# Substitutions in a minibinder against a DUF3304 protein

The target is a DUF3304 domain-containing protein from Gammaproteobacteria.

Target sequence: LIQERHGGASIVVHSVIDRPISYVYVNGNMGGNTFAFDGLNSGGSSAGPYRIEGDTVKIEWELDMTEEQEKSGFQFEKHTITLPMPKREKGQDNFYVLFLPDNQVMVRWVGWGIPGMKDVIDTYRTEK

Starting binder sequence: MIVLHQDDDVTLYFEPQEVELDDGSYAPRYAYVVIDRATGEVASLGAQSDVSEEEARERARRAAALARRFVRRARR

The two are predicted to dock like this:
Amino acid sequence: LIQERHGGASIVVHSVIDRPISYVYVNGNMGGNTFAFDGLNSGGSSAGPYRIEGDTVKIEWELDMTEEQEKSGFQFEKHTITLPMPKREKGQDNFYVLFLPDNQVMVRWVGWGIPGMKDVIDTYRTEK
Amino acid sequence: MIVLHQDDDVTLYFEPQEVELDDGSYAPRYAYVVIDRATGEVASLGAQSDVSEEEARERARRAAALARRFVRRARR
Repeated sequence: LIQERHGGASIVVHSVIDRPISYVYVNGNMGGNTFAFDGLNSGGSSAGPYRIEGDTVKIEWELDMTEEQEKSGFQFEKHTITLPMPKREKGQDNFYVLFLPDNQVMVRWVGWGIPGMKDVIDTYRTEK
Repeated sequence: MIVLHQDDDVTLYFEPQEVELDDGSYAPRYAYVVIDRATGEVASLGAQSDVSEEEARERARRAAALARRFVRRARR
């Protein structure tokens, strides 16, 4: 059983950053955009299927601005990061990308029907 | 495919779909594509699951609005 022969994968984008994200690319494959995190809704738009393979993964994204942020003088910011490819287990056909404060990015392979990054996202929610 | 929104910069296409789950049952999925009208290229795409069609339509419109800002800037 050699290296996983996995089917295509969906990119699932979540964010807990208070800026909108204009685009996301995962190894050059387009993911969805997302609005600024409002303390509750972190996104979850999926795109695919794609082949997402290799020992590393390159994530590219651009921070946009809300109307208020634009009036305050914020600028668009383009970012990229290369991360180790997380281990993909059989049945994990969703590649989750979570954008965090200070330009951090977390990635996970997640199976169907699993709320893949709820454990992390919940630490940023404002409601109790 | 439904044209959910169109302006001078983008066209938003929306498509209700059904997907087969691992247990053989089917679930709704709501796909969208945003096309840059000047170039014909895809500016954004995605799909929503586990939400109502009404919520998926609203999320698609918001995604198109965000993509529109990018499309307008990219023309320079």

All structures and outcomes here are computed predictions, with no measurements behind them.

## Round 1: Y32H

Binder Y32, on strand 3, hydrogen-bonds to target S45. What happens with histidine there?

Predicted binding is much weaker, and the starting design remains the template. No reliable complex emerges; histidine may be too short to bond as tyrosine does.

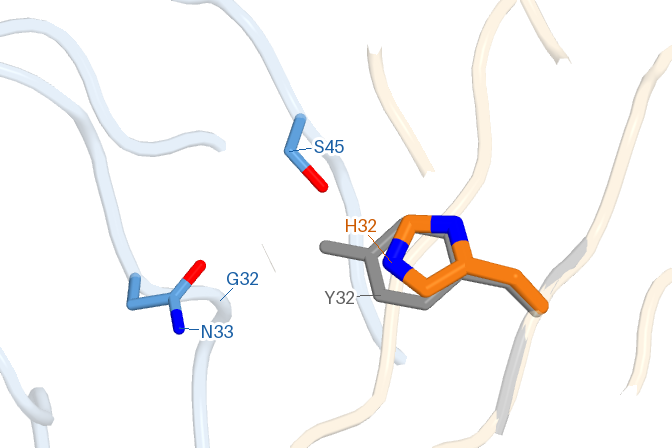
Y32H laid onto the template's pose, with the old side chain gray, the new one orange, and target G32, N33 and S45 blue. Each close-up shows one of several predicted models, with close polar atoms joined by dashes; some don't hold up in repeat predictions, and the text doesn't count them.

## Round 2: F70R

On the binder's helix, F70 lies against target S22 and Y23. How does arginine compare?

It ranks far better and becomes the template. R70 still rests on Y23, and its charge may suit the acidic target surface nearby. Elsewhere, binder Y32 switches its hydrogen bond from target S45 to N33, binder R59 meets target F35, and binder A63 loses its backbone bond to N33.

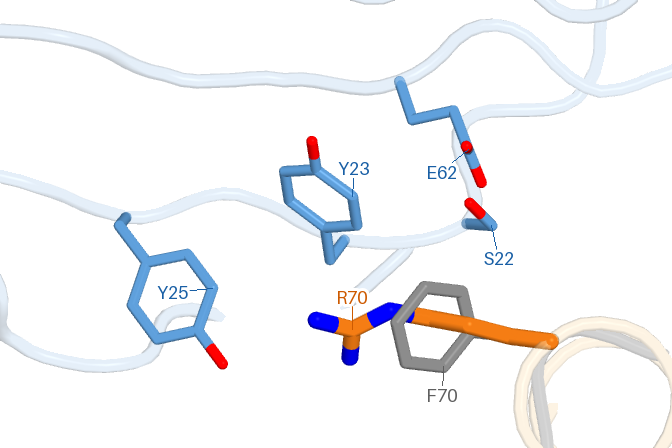
F70R with target S22, Y23, Y25 and E62.

## Round 3: D22P and A47N

Binder loop residue D22 grazes target W112, while A47 on strand 4 pairs backbone to backbone with target S46. What do proline at 22 and asparagine at 47 do together?

The pair is computed to be favorable, and both are carried forward. Binder L21, P22 and D23 settle against W112, and N47 keeps the backbone pairing, though binder L45 leaves target A47. Proline may steady the loop, but this round cannot separate the two substitutions.

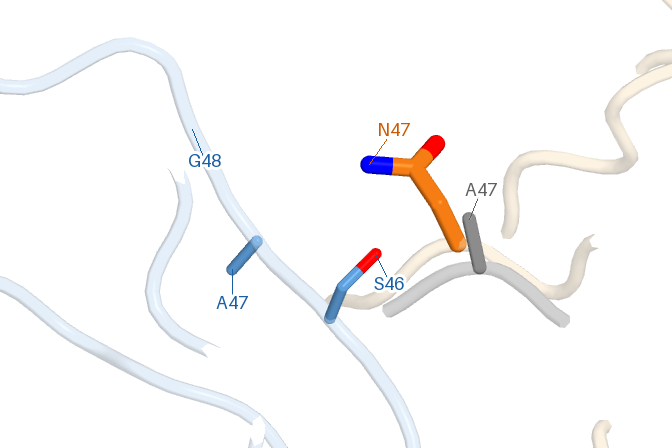
A47N with target S46, A47 and G48.

## Round 4: Q48H

In the template, Q48 on strand 4 hydrogen-bonds to the backbone of target G44. How does histidine fare?

Predicted affinity is higher, so H48 joins the template. It lies against target S45, where a flat ring may fit better than a flexible amide. Binder Y32 returns from target N33 to S45, binder A63 regains its bond to N33, and binder L66 loses target F35.

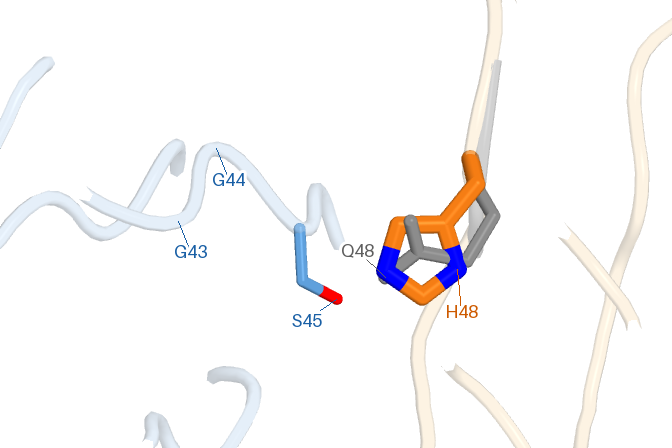
Q48H with target G43, G44 and S45.

## Round 5: R59A

Binder helix residue R59 now only brushes target F35, N41 and G43. What follows from trimming it to alanine?

The variant ranks worse, and R59 stays. Alanine keeps just a faint contact with F35, suggesting that arginine's light contacts contribute something.

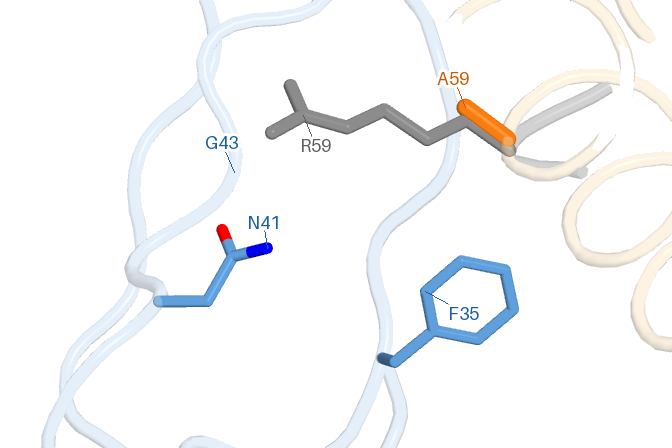
R59A with target F35, N41 and G43.

## Round 6: R62K

R62 on the binder's helix rests against target F35. Does lysine change anything?

The substitution is predicted to be harmless but no real gain, so the template stands. K62 also rests on F35, which probably accepts either long side chain. Binder Y32 gains a bond to target N33 as binder A63 loses one, and binder L66 regains F35.

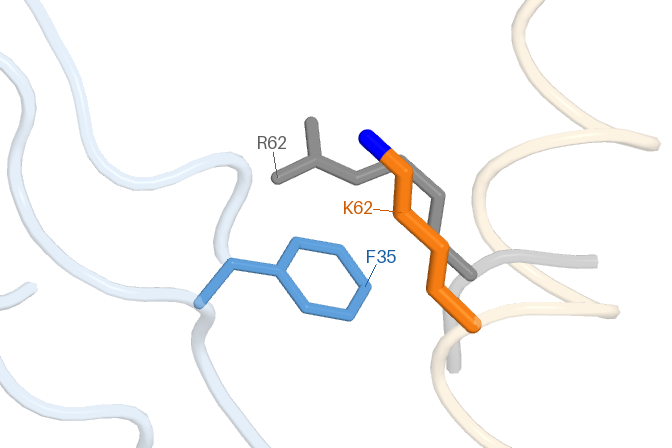
R62K with target F35.

## Round 7: G46Y

Binder G46, on strand 4, makes slight contact with target S45 and S46. What is the effect of tyrosine?

It is computed to be highly unfavorable and is dropped. The binder cannot be placed with confidence, perhaps because a bulky ring crowds the paired strands.

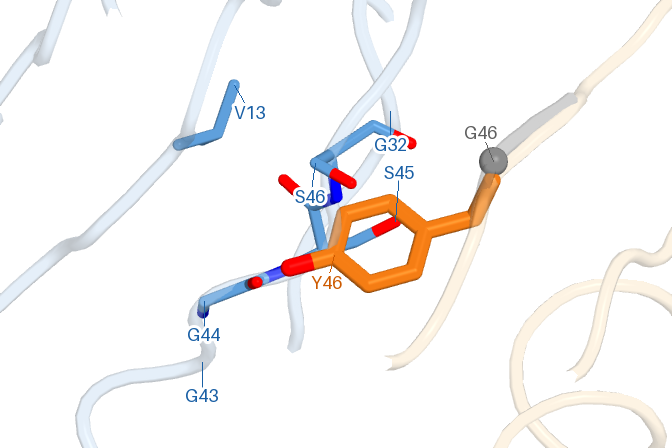
G46Y laid onto the template's pose, with target V13, G32 and G43 through S46.

## Round 8: L45A

Binder L45, also on strand 4, sits against target M30. How does alanine perform?

Predicted affinity is far lower, so leucine is retained. There is no dependable bound structure to inspect, but losing hydrophobic contact with the methionine is a plausible cause.

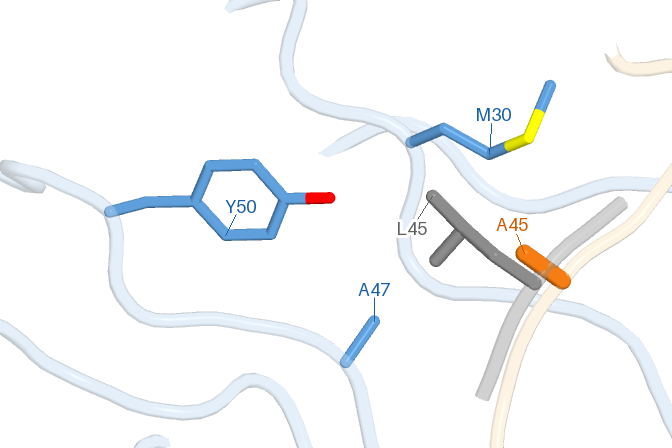
L45A with target M30, A47 and Y50.

## Round 9: R59K

Binder R59 skims target F35, N41 and G43. What if it becomes lysine, another positive residue?

Predicted binding is weaker, and the template is unchanged. K59 skims the same residues, so the contacts do not explain the loss. Taken with R59A, this suggests that arginine offers something beyond charge.

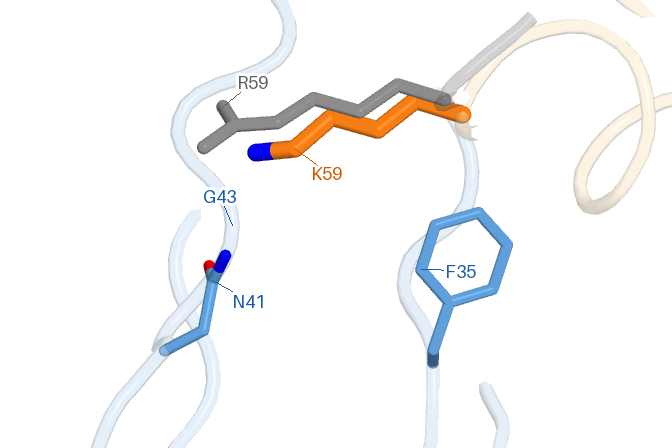
R59K with target F35, N41 and G43.

## Round 10: P22K

P22 in the binder's loop lies against target W112. Where does lysine rank?

It ranks worse and is set aside. K22 still meets W112, so the cost may come from a looser loop. Binder Y32 replaces binder A63 in bonding to target N33, and binder L66 and R69 gain packing against target F35 and D64, respectively.

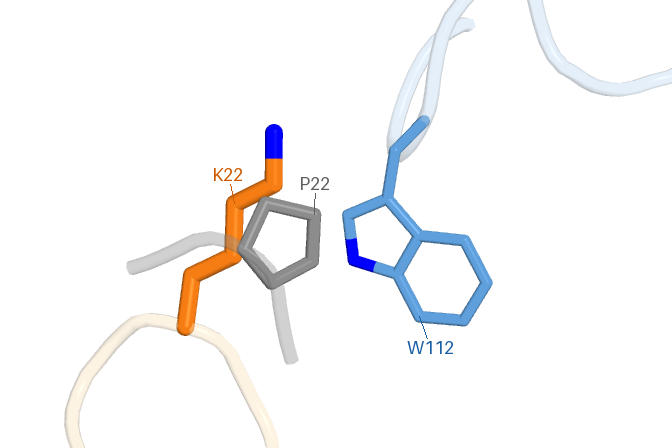
P22K with target W112.

## Round 11: A43L and R69N

Binder A43, on strand 4, scarcely reaches target M30, while helix residue R69 forms salt bridges with target D64 and E70. What comes of leucine at 43 and asparagine at 69?

Together they are predicted to be very harmful, and neither is kept. The binding arrangement becomes uncertain. Neutral asparagine cannot form salt bridges, a likely cost, though leucine may share the blame.

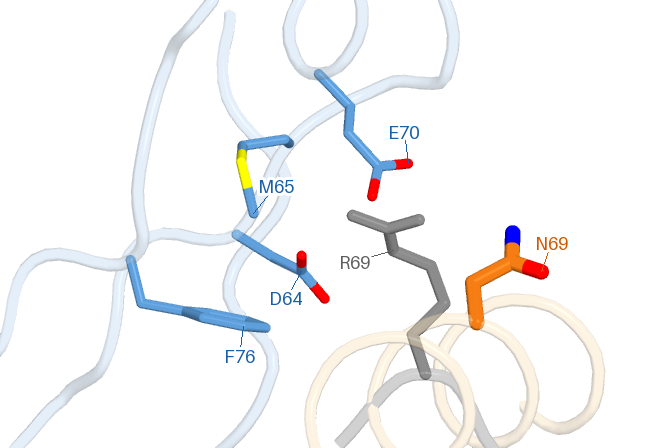
R69N with target D64, M65, E70 and F76.

## Round 12: P22Y

Binder P22 contacts the aromatic target residue W112. How does tyrosine, itself aromatic, do there?

Predicted binding is much weaker, and proline stays. Y22 also lies against W112, so contact alone does not account for the result. As with lysine, the loss of proline's backbone constraint may matter.

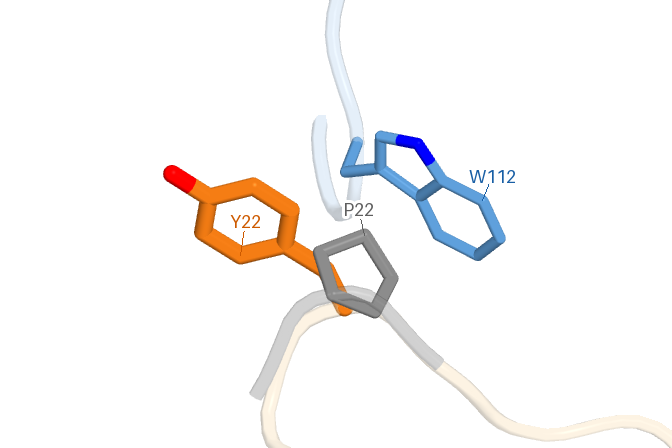
P22Y with target W112.

## Round 13: L45Q

Binder L45 presents a nonpolar surface to target M30. What does polar glutamine bring?

The substitution is computed to be unfavorable and is not adopted. Q45 trades M30 for a hydrogen bond to target Y50, and binder N47 gains packing against target S46. These contacts may explain why it fares less badly than alanine, without replacing leucine's hydrophobic fit.

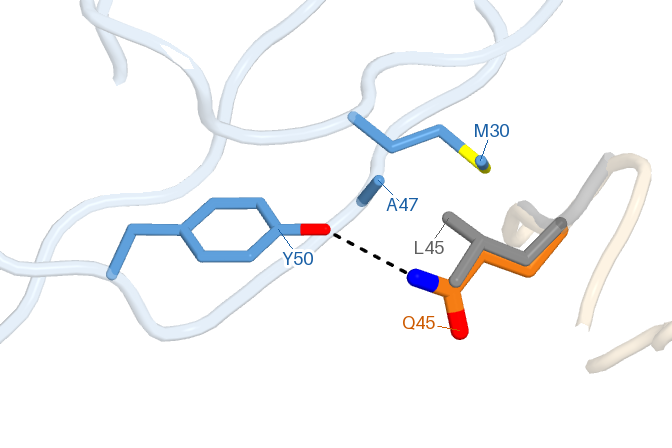
L45Q with target M30, A47 and Y50.

## Round 14: N47L

Binder N47 hydrogen-bonds to the backbone of target S46 through both its backbone and its side chain. How does similarly sized leucine compare?

Predicted affinity is lower, leaving N47 in place. Leucine preserves the backbone pairing but cannot make the side-chain bond, the likely cost. Binder Y32 shifts from target S45 to N33, which binder A63 releases, while binder R59 and L66 settle against target G43 and F35, respectively.

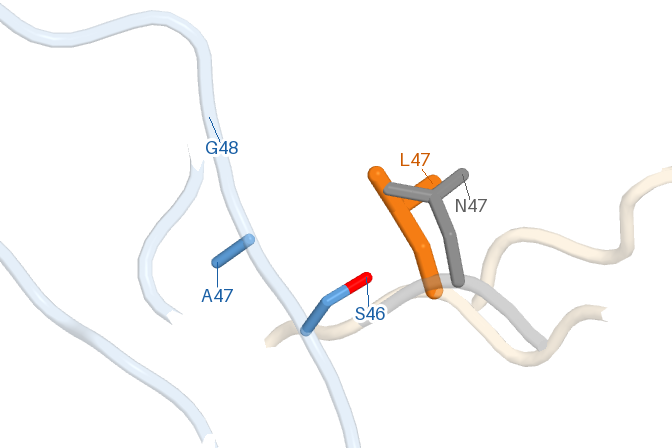
N47L with target S46, A47 and G48.

## Round 15: R69V

Binder R69 pairs its charge with target D64 and E70. What happens when it alone changes, to valine?

The variant ranks far worse and is discarded. It yields no trustworthy complex. Valine is short and uncharged, which supports the inference that the salt bridges matter, although it also suits helices poorly.

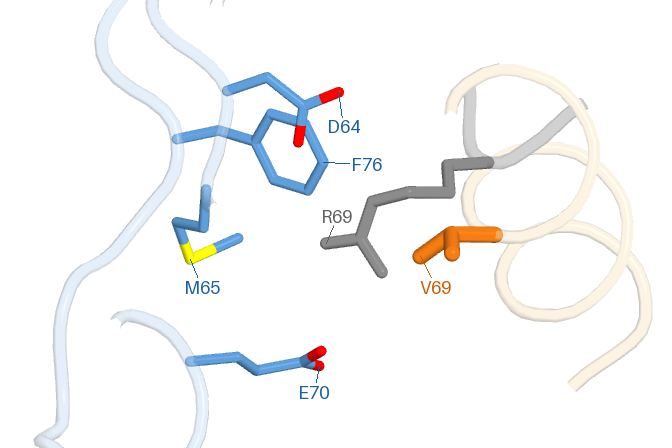
R69V with target D64, M65, E70 and F76.

## Round 16: G46Q and N47Q

Binder G46 lightly touches target S45 and S46, and binder N47 bonds to the S46 backbone. What does glutamine at both positions do?

Predicted binding is far weaker, so the template holds. Q46 contacts target G32 and S45 and hydrogen-bonds to target N33 and S45. Q47 keeps the backbone pairing and rests against S46, without the side-chain bond. Binder Y32 loses S45 and binder L45 loses target M30, so new contacts may displace more useful ones. Neither substitution can be singled out.

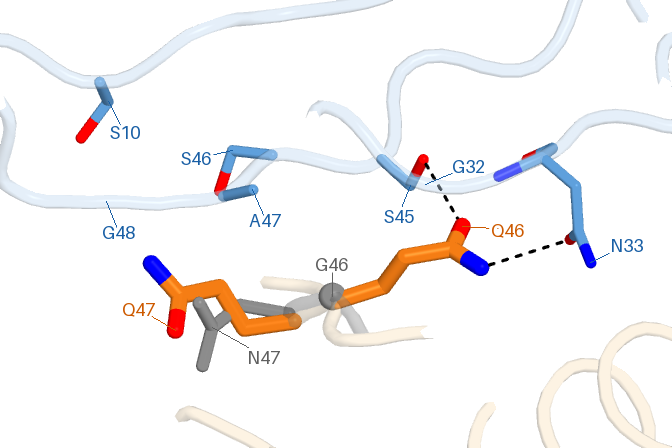
G46Q and N47Q with target residues including G32, N33, S45 and S46.

## Round 17: H48S

Binder H48 leans on target S45. How does serine serve in its place?

It is predicted to be very harmful, and histidine is kept. S48 makes no consistent contact with the target, probably because it is too short.

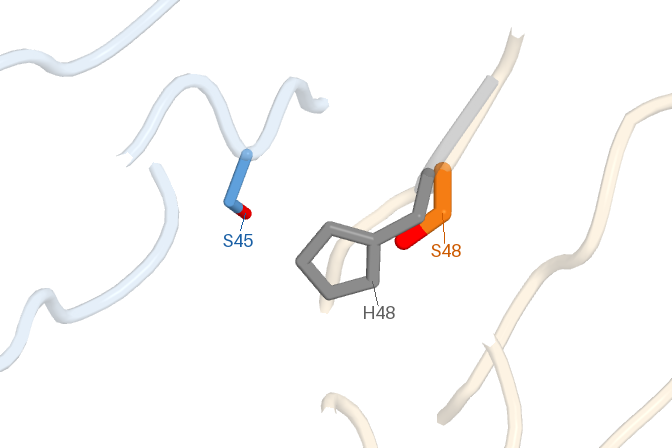
H48S with target S45.

## Round 18: A43W and H48Q

Binder A43 grazes target M30, and binder H48 rests on target S45. What results from tryptophan at 43 with glutamine restored at 48?

The pair is computed to be strongly unfavorable and is rejected. No convincing bound arrangement appears. Round 4 suggests that glutamine costs something, and tryptophan may add crowding, but their shares are unresolved.

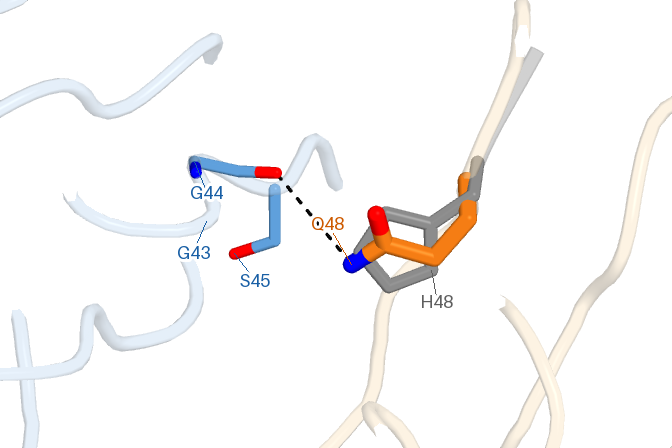
H48Q with target G43, G44 and S45.

## What the predictions favor

The best design carries D22P, A47N, Q48H and F70R. It ranks far better than the start and has a confidently predicted interface.

Its sequence: MIVLHQDDDVTLYFEPQEVELPDGSYAPRYAYVVIDRATGEVASLGNHSDVSEEEARERARRAAALARRRVRRARR

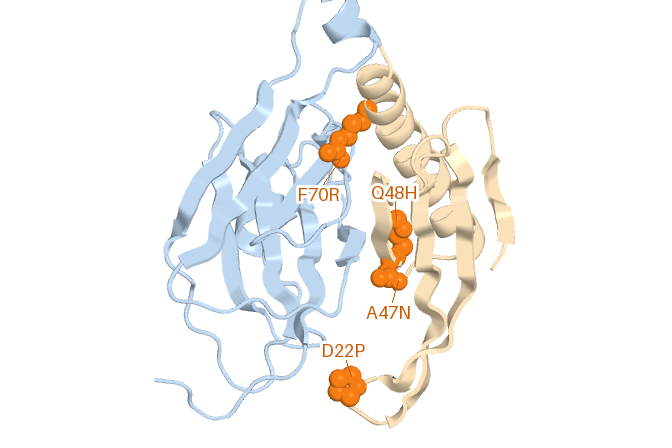
The final complex, with the target pale blue, the binder pale orange, and side chains that differ from the start as orange spheres.

Along binder strand 4, the predictions favor backbone pairing with target S46. Around that pairing they prefer hydrophobic L45 against target M30, glycine at 46, asparagine at 47 for its side-chain hydrogen bond, and histidine at 48 against target S45. On strand 3, tyrosine at 32 bonds to S45 and far outranks histidine.

On the binder's helix, they favor arginine at 69 for salt bridges with target D64 and E70, at 70 against target Y23, and at 59 despite its light contacts. Position 62 accepts arginine or lysine against target F35. In the loop facing target W112, proline at 22 is preferred to lysine or tyrosine. Binder L21, V42, A63, L66 and R73 also line the interface, but their preferences are untested.

For predicted affinity, avoid bulk at binder position 46, small side chains at 45 and 48, and short neutral ones at 69. Larger residues at 43 appear only in poorly ranked pairs, so their own effect remains uncertain.